# Shaping an antibody Fv against a CBM-cenC domain

Our starting design is an antibody Fv that sits across the surface loops of a CBM-cenC domain-containing protein from Mesorhizobium sp. All the structures and binding effects we will see are computed, and none is measured.

Here is the target: MRAALRTVLFSRGFGPELITNGTFDTDLTGWTDSDTGTGESTWSAGAMRLVGVDASNRARRSQVKTLVSGRTYRITFDYVASSGAASIAVGTAVGSASMVSISGPLGIGFFVASQTSVTITAMTGSGGGDVTFDNITLKEQL

And here is the starting Fv: VH: EVQLVQSGAEVKKPGESLKISCKGSGYTFTDYHIHWVRQAPGQRLEWMGSIYAGDGNTAYNQKFKDRFVFSLDTSVSTAYLQISSLKAEDTAVYYCARARRGAFLYWGQGTTVTVSS VL: DIQMTQSPSSVSASVGDRVTITCSASQGDKDNLNWYQQKPGKAPKLLIYHTSNLQSGVPSRFSGSGSGTDFTLTISSLQPEDFATYYCQYFTEGSSTFGGGTKLEIK

Co-folded model of the target and the binder:
Amino acid sequence: MRAALRTVLFSRGFGPELITNGTFDTDLTGWTDSDTGTGESTWSAGAMRLVGVDASNRARRSQVKTLVSGRTYRITFDYVASSGAASIAVGTAVGSASMVSISGPLGIGFFVASQTSVTITAMTGSGGGDVTFDNITLKEQL
Amino acid sequence: EVQLVQSGAEVKKPGESLKISCKGSGYTFTDYHIHWVRQAPGQRLEWMGSIYAGDGNTAYNQKFKDRFVFSLDTSVSTAYLQISSLKAEDTAVYYCARARRGAFLYWGQGTTVTVSS
Amino acid sequence: DIQMTQSPSSVSASVGDRVTITCSASQGDKDNLNWYQQKPGKAPKLLIYHTSNLQSGVPSRFSGSGSGTDFTLTISSLQPEDFATYYCQYFTEGSSTFGGGTKLEIK
């Protein structure tokens, strides 16, 4: 235990992984399909692929997490755009970006949870896009 | 390092049942699927299906929807394959596997099952 | 479901030879095609993922390519330890299909 605690302290800054199935190694389990219009969110070769046309035709996938209000969290992800753009939005409901909105290519952002129920949404932008997300993480900053 | 360790070989008679275990270590078990793959003697690999260790959600190859049941005990990081009403054709090596980027990077050592009268 | 046709079913070759194994899928998406090596009594070992990406620790003599629904595994200079059976796999959400296998025998 002491060696494991020291290892955690040397890798400090972040708590355990909070995203359900963020590696997409098999499928999109845990990510609710909230596509609108002709938007299409699919699993593609170990990644989440989002294809959207415009603001009315968005690909969207989401999950709800129970976080601690007032705590700081980090989201990271891999991002590849064939066209257009997409983002990870963090807010109070599907598509809400009230806490943060993060796009590629760097795939990193921080937010303070404003409430305990927090919705993480991957979605295409209002101008559309064909984007893959992989290795989505959510960790508390310690 | 990621490891999958399976239970030992089984010799059974037709009509019996068995339960194969697959214990995962070196990773957070509940973050990943466990896949089951069958290989009868001299035959190709056959994907049987998968179970998500986080919530128990299953997907079965239609060929294996009957008599084959996937389950978990997450308290010991273990997935199970249960086969009921065993038939001689169930004689095979059964593997568990974990995917990485849509490919089976990690495999258990296999469990040999022999069903004979 | 995806159907996979792998050929040849067996091949005999000498150390140093170039060996090519093919796999045809009923639907083609190169990002879903993987190759495995299996030695007798052992679990399969991932060689190549997504048609052409060499798995870490796999010798560079192994390579993969594909066009449309046709995919190829190539061993550029056969070594004695390459005696094995090789499988392609098409991996989609909620489904996976393996090819029939190619037994490689070294003379």

Numbering runs sequentially along each chain, without a standard antibody scheme.

Look first at the target loop around Thr26. Heavy-chain His33 and His35 both rest against this threonine, with His35 hydrogen-bonding to it and His33 to target Asp27. Heavy-chain Ala99 touches target Asp25, which also bonds to the backbone of heavy-chain Arg101 and Gly102. To one side, heavy-chain Tyr52 covers target Thr20 and Asn21. To the other, light-chain Phe91 and Glu93 meet target Trp43, and light-chain His50 meets target Ala45.

Each trial modifies the best design so far, which we call the baseline, and is compared with it.

## Trial 1: heavy-chain Arg100Glu and Arg101Leu, light-chain Phe91His and Glu93Lys

These four substitutions are predicted to destabilize the complex severely. No reliable pose emerges, so we can only reason from the old contacts. Light-chain Phe91 lies against target Thr26 and Trp43, and light-chain Glu93 bonds to the backbone of target Leu28. Both change, while heavy-chain Glu100 could bring negative charge near target Asp25. We cannot separate these effects, and the baseline stays.

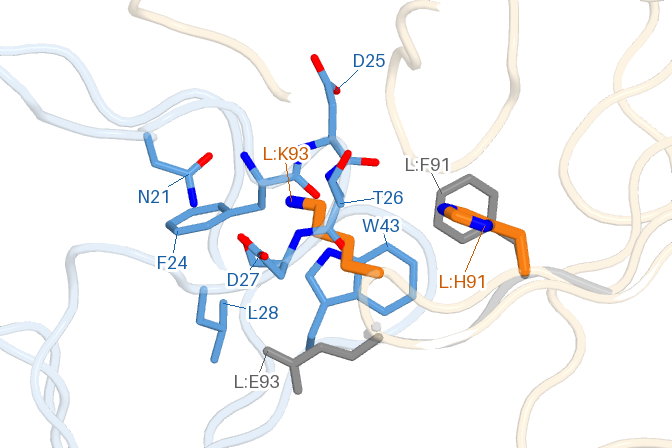
Light-chain Glu93Lys and Phe91His, laid onto the earlier pose near target Thr26, Leu28 and Trp43, with old side chains gray, new ones orange and target residues blue. Here and below, any dashes link polar atoms that lie close in one sampled model; the text follows the consensus of the predictions, so the two can differ.

## Trial 2: heavy-chain Asn57His and Arg100Tyr

Owing to this pair, the modelled complex strengthens. Heavy-chain Asn57 only grazes target Thr29, whereas histidine settles against it, perhaps because the ring offers a broader surface. Heavy-chain Tyr100, like the arginine, hardly reaches target Asp25, and heavy-chain Tyr32 gains contact with target Thr23. Neither substitution can claim the gain alone, and both are carried forward.

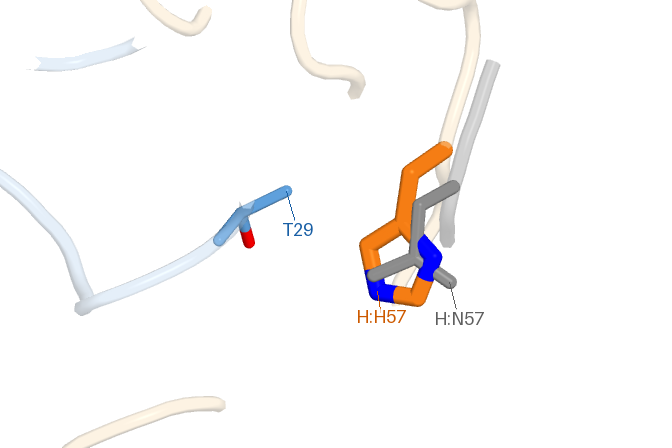
Heavy-chain Asn57His beside target Thr29.

## Trial 3: heavy-chain Tyr52Ser, light-chain Asp31Thr

With these two in place, the binder is expected to bind far worse, and its position becomes uncertain. In the baseline, heavy-chain Tyr52 spans target Thr20 and Asn21 and bonds to the latter's backbone. Serine keeps a hydroxyl but has neither the ring nor the reach. That is a plausible cause, though light-chain Asp31 also touches target Ala45. We keep neither substitution.

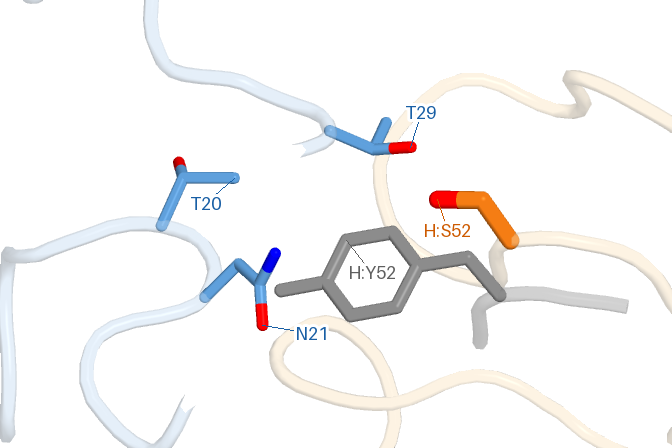
Heavy-chain Tyr52Ser with target Thr20, Asn21 and Thr29.

## Trial 4: heavy-chain Arg98Glu and Gly102Ser, light-chain Asp31Glu and Phe91Tyr

This form is predicted to grip the target much less tightly, with no convincing placement. Heavy-chain Gly102 makes a backbone-to-backbone bond with target Asp25, a close approach that a side chain might obstruct. Heavy-chain Glu98 could repel that aspartate, and the light-chain substitutions add bulk near target Trp43 and Ala45. Any of these might contribute, and all are dropped.

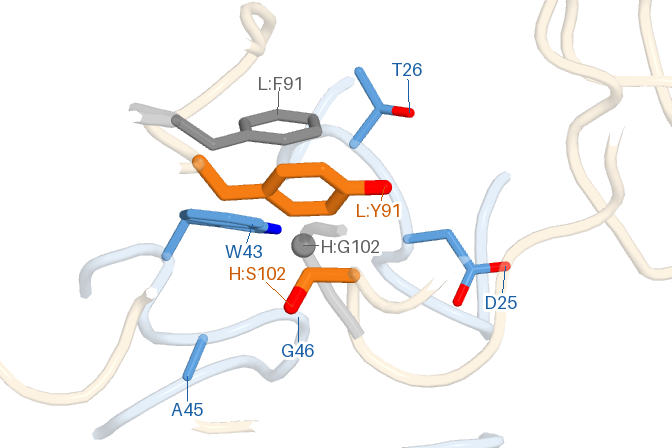
Heavy-chain Gly102Ser and light-chain Phe91Tyr among target Asp25, Thr26, Trp43, Ala45 and Gly46.

## Trial 5: light-chain Glu93Phe

Checked in silico, Glu93Phe looks like a downgrade. Phenylalanine keeps the contacts with target Asp27 and Trp43 and lies against target Leu28, but it cannot make glutamate's hydrogen bond to that leucine's backbone. Across the interface, heavy-chain Arg101 loses its bond to target Asp25, while heavy-chain residues 31 to 33 gain contacts with target Thr23 and Asp25. We infer that the extra packing does not repay the lost bonds, and we retain the glutamate.

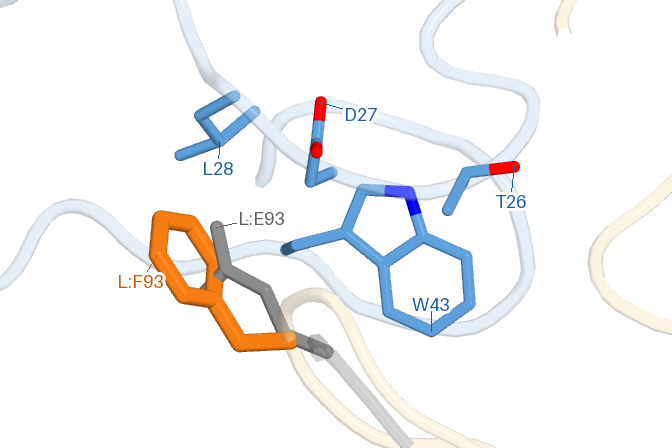
Light-chain Glu93Phe with target Thr26, Asp27, Leu28 and Trp43.

## Trial 6: heavy-chain Arg98Lys

For Arg98Lys, the computation gives tighter binding. The arginine only brushes target Asp25, and lysine, which keeps the positive charge, makes no lasting contact with the target. The contacts do not explain this gain. Lysine joins the baseline.

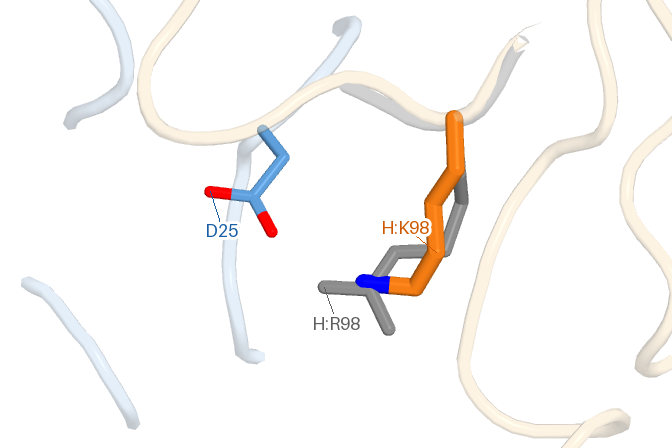
Heavy-chain Arg98Lys and target Asp25.

## Trial 7: heavy-chain His35Lys and Tyr52Thr, light-chain Asn32Ser and Phe91Val

The predicted outcome of this set is a greatly destabilized complex with no dependable pose. Notice that three rings disappear together. Heavy-chain His35 and light-chain Phe91 both meet target Thr26, and heavy-chain Tyr52 covers target Thr20 and Asn21. A flexible lysine and two short, branched side chains probably cannot reproduce those surfaces. Light-chain Asn32 has only marginal contacts to lose. The baseline stands.

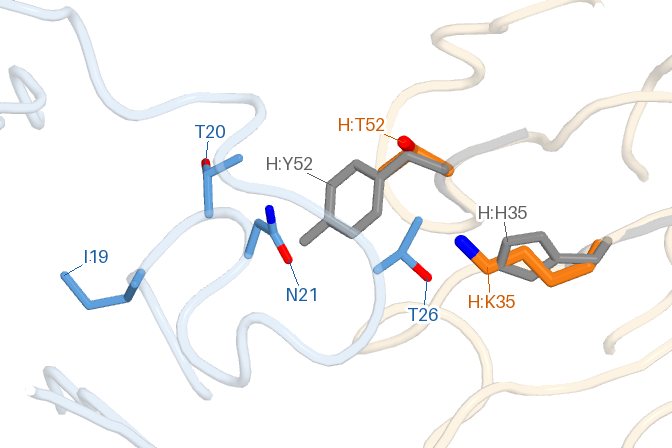
Heavy-chain Tyr52Thr and His35Lys, laid onto the earlier pose beside target Ile19, Thr20, Asn21 and Thr26.

## Trial 8: heavy-chain Ala99Met, light-chain Asn32Gln

With this pair, the complex strengthens in the prediction. Where heavy-chain Ala99 touches target Asp25, the longer methionine reaches target Thr26, whose methyl group may suit a nonpolar neighbour. Light-chain Gln32 gives up the asparagine's faint contacts with target Trp43 and Ala45.

The interface also shifts. Target Asp25 trades its bonds to heavy-chain Arg101 and Gly102 for contacts with heavy-chain Tyr32 and His33. The backbone of heavy-chain Asp31 bonds to target Thr23, and light-chain Phe91 leaves target Thr26. The credit belongs to the pair, and we keep both.

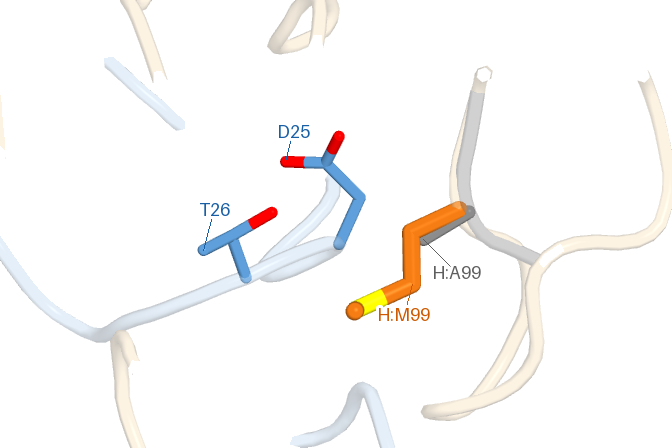
Heavy-chain Ala99Met with target Asp25 and Thr26, the old binder laid onto the new pose.

## Trial 9: heavy-chain Asp55Ile, light-chain Phe91Glu

With these substitutions, the model suggests worse binding. Heavy-chain Ile55 turns a glancing touch on target Thr20 into real packing, and heavy-chain Gly102 recovers its bond to target Asp25. Light-chain Glu91, however, keeps only target Trp43 and loses the phenylalanine's contact with target Ala45. A carboxylate may also be unwelcome near this acidic target loop, although the pairing leaves that unproven. Neither goes forward.

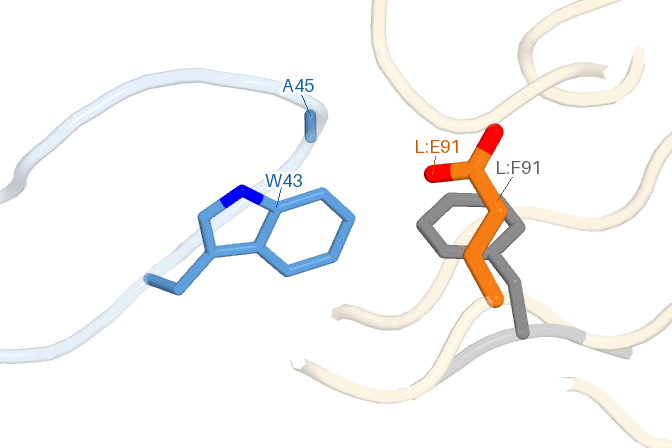
Light-chain Phe91Glu beside target Trp43 and Ala45.

## Trial 10: heavy-chain His33Trp and His57Asp, light-chain Asp31Asn and Phe91Tyr

This variant's predicted grip is far looser, and it finds no clear seat. In the baseline, heavy-chain His33 touches and hydrogen-bonds to both target Asp25 and Thr26, so tryptophan may be too large for its place. Heavy-chain Asp57 also removes the ring lying on target Thr29. The light-chain substitutions, near target Trp43 and Ala45, cannot be judged separately. We discard the set.

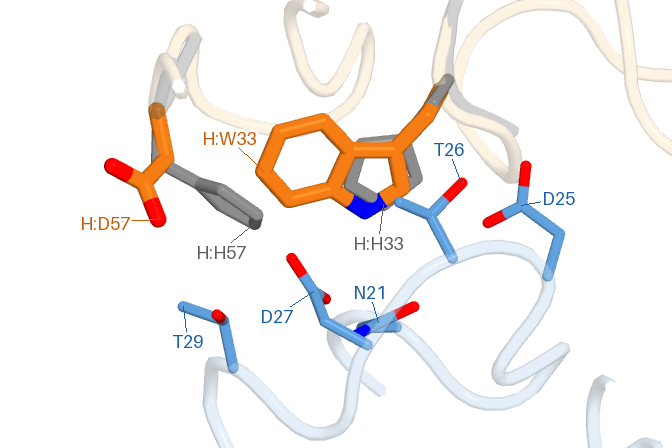
Heavy-chain His33Trp and His57Asp, laid onto the earlier pose near target Asp25, Thr26, Asp27 and Thr29.

## Trial 11: light-chain Asp31Gly, Phe91Glu, Glu93Gln and Gly94Ser

In silico, this combination looks like a major downgrade, with its pose left unresolved. Three substitutions fall in one light-chain loop, where Phe91 meets target Trp43, Glu93 bonds to target Leu28, and Gly94 bonds backbone to backbone with target Thr26. Glutamine is a weaker hydrogen-bond acceptor than glutamate, and serine may restrict a turn that glycine allows. These remain possibilities, and the baseline is unchanged.

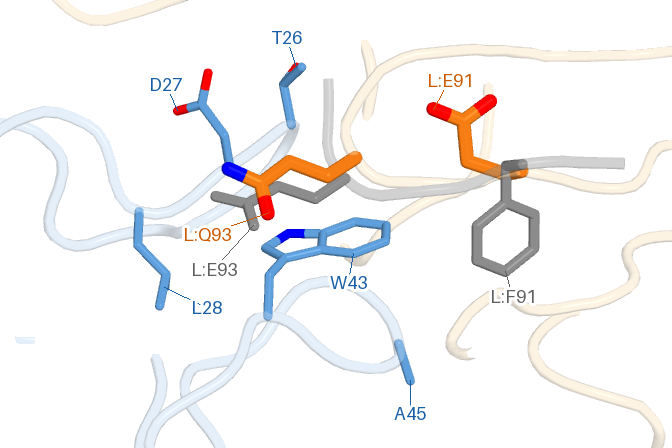
Light-chain Glu93Gln and Phe91Glu with target Thr26, Asp27, Leu28, Trp43 and Ala45.

## Trial 12: heavy-chain Asp31Arg, Ser50Ala and Gly102Arg, light-chain Glu93Tyr

Computed binding for these four is much weaker, and no trustworthy arrangement appears. Heavy-chain Gly102 sits near target Trp43, Ala45 and Gly46, where arginine may not fit. Light-chain Tyr93 removes the carboxylate, as phenylalanine did earlier. Heavy-chain Asp31 and Ser50 contribute a backbone bond to target Thr23 and a slight touch on target Thr26, respectively, and the effect of replacing them is unclear. Nothing is kept.

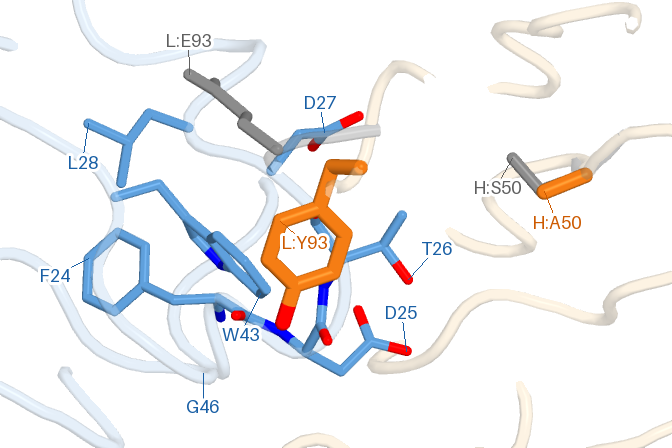
Light-chain Glu93Tyr and heavy-chain Ser50Ala, laid onto the earlier pose near target Thr26, Asp27, Leu28 and Trp43.

## Trial 13: heavy-chain Asp31Leu, light-chain Asp31Asn, Asn53Thr and Phe91Lys

Together, these substitutions are predicted to stabilize the complex. Light-chain Phe91 touches target Trp43 and Ala45, whereas lysine lies along target Trp43 and Thr26 and bonds to the threonine's backbone. Its long hydrocarbon stem and amino tip plausibly let it do both jobs. Heavy-chain Leu31 exchanges the bond to target Thr23 for packing against target Glu17. Light-chain Asn31 and Thr53 make no persistent contact.

Target Asp25 returns to the backbone of heavy-chain Arg101 and Gly102, leaving heavy-chain Tyr32 and His33. Removing two aspartates and adding a lysine may also suit this acidic surface. No single substitution is isolated, and all four enter the baseline.

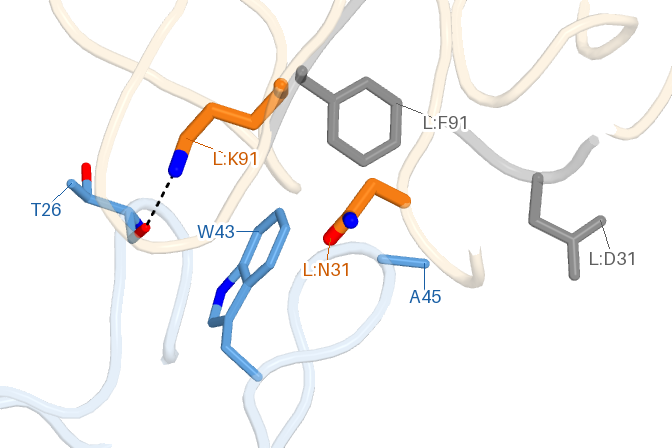
Light-chain Phe91Lys and Asp31Asn with target Thr26, Trp43 and Ala45.

## Trial 14: heavy-chain Tyr100Phe and Arg101Phe

Owing to the two phenylalanines, the modelled complex weakens sharply and loses its defined pose. Heavy-chain Tyr100 scarcely touches target Asp25, and heavy-chain Arg101 bonds to it through backbone atoms that phenylalanine also has. The contacts therefore offer little explanation, though lost positive charge or an altered loop shape might matter. Both are set aside.

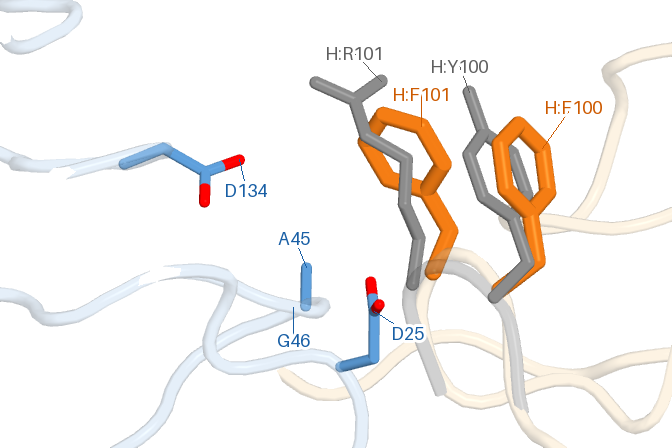
Heavy-chain Arg101Phe and Tyr100Phe, laid onto the earlier pose near target Asp25, Ala45, Gly46 and Asp134.

## Trial 15: heavy-chain Tyr52Asp and Gly102Asn

With this pair in place, we expect far worse binding, and the model cannot place the Fv with confidence. Heavy-chain Asp52 lacks the ring that covers target Thr20 and Asn21, while heavy-chain Asn102 adds a side chain where the backbone approaches target Asp25. Both echo earlier losses, though neither position is ever changed alone. The baseline holds.

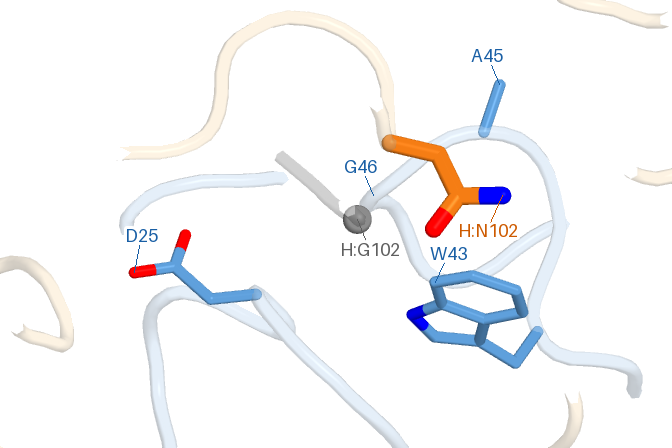
Heavy-chain Gly102Asn among target Asp25, Trp43, Ala45 and Gly46.

## The final design

The best design overall comes from trial 13. It has a confidently modelled interface and is predicted to bind far better than the start. It carries heavy-chain Asp31Leu, Asn57His, Arg98Lys, Ala99Met and Arg100Tyr, with light-chain Asp31Asn, Asn32Gln, Asn53Thr and Phe91Lys.

Here is its sequence: VH: EVQLVQSGAEVKKPGESLKISCKGSGYTFTLYHIHWVRQAPGQRLEWMGSIYAGDGHTAYNQKFKDRFVFSLDTSVSTAYLQISSLKAEDTAVYYCAKMYRGAFLYWGQGTTVTVSS VL: DIQMTQSPSSVSASVGDRVTITCSASQGDKNQLNWYQQKPGKAPKLLIYHTSTLQSGVPSRFSGSGSGTDFTLTISSLQPEDFATYYCQYKTEGSSTFGGGTKLEIK

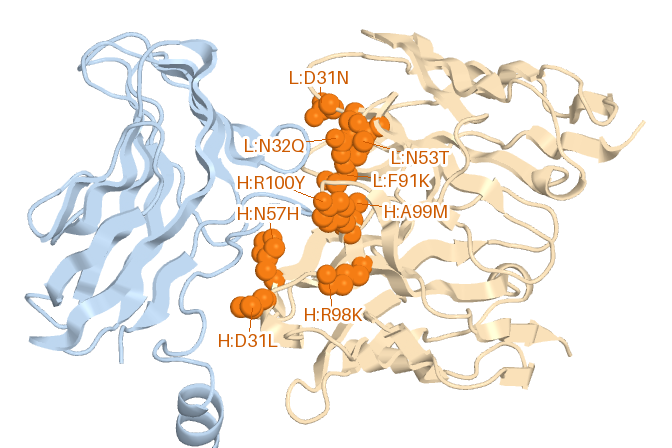
The final complex, with the target pale blue, the binder pale orange and side chains that differ from the start shown as orange spheres.

## What this target wants

The predictions favor a binder that surrounds target Asp25, Thr26 and Asp27. Heavy-chain His33 and His35 supply compact, hydrogen-bonding rings, Met99 adds nonpolar packing, and the backbone of Arg101 and Gly102 holds target Asp25.

Beside target Trp43, they favor a long hydrogen-bond donor at light-chain 91 and an acceptor, glutamate, at light-chain 93 for the backbone of target Leu28. Around the rim, the favored design has heavy-chain Tyr52 over target Thr20 and Asn21, heavy-chain His57 on target Thr29, and heavy-chain Leu31 against target Glu17.

The clearest thing to avoid is phenylalanine at light-chain 93. More tentatively, because the evidence comes from combined substitutions, the predictions disfavor small side chains at heavy-chain 52, any side chain at heavy-chain 102, hydrophobic replacements for heavy-chain Arg101, replacement of the two central histidines, and new negative charge near the target's acidic loop.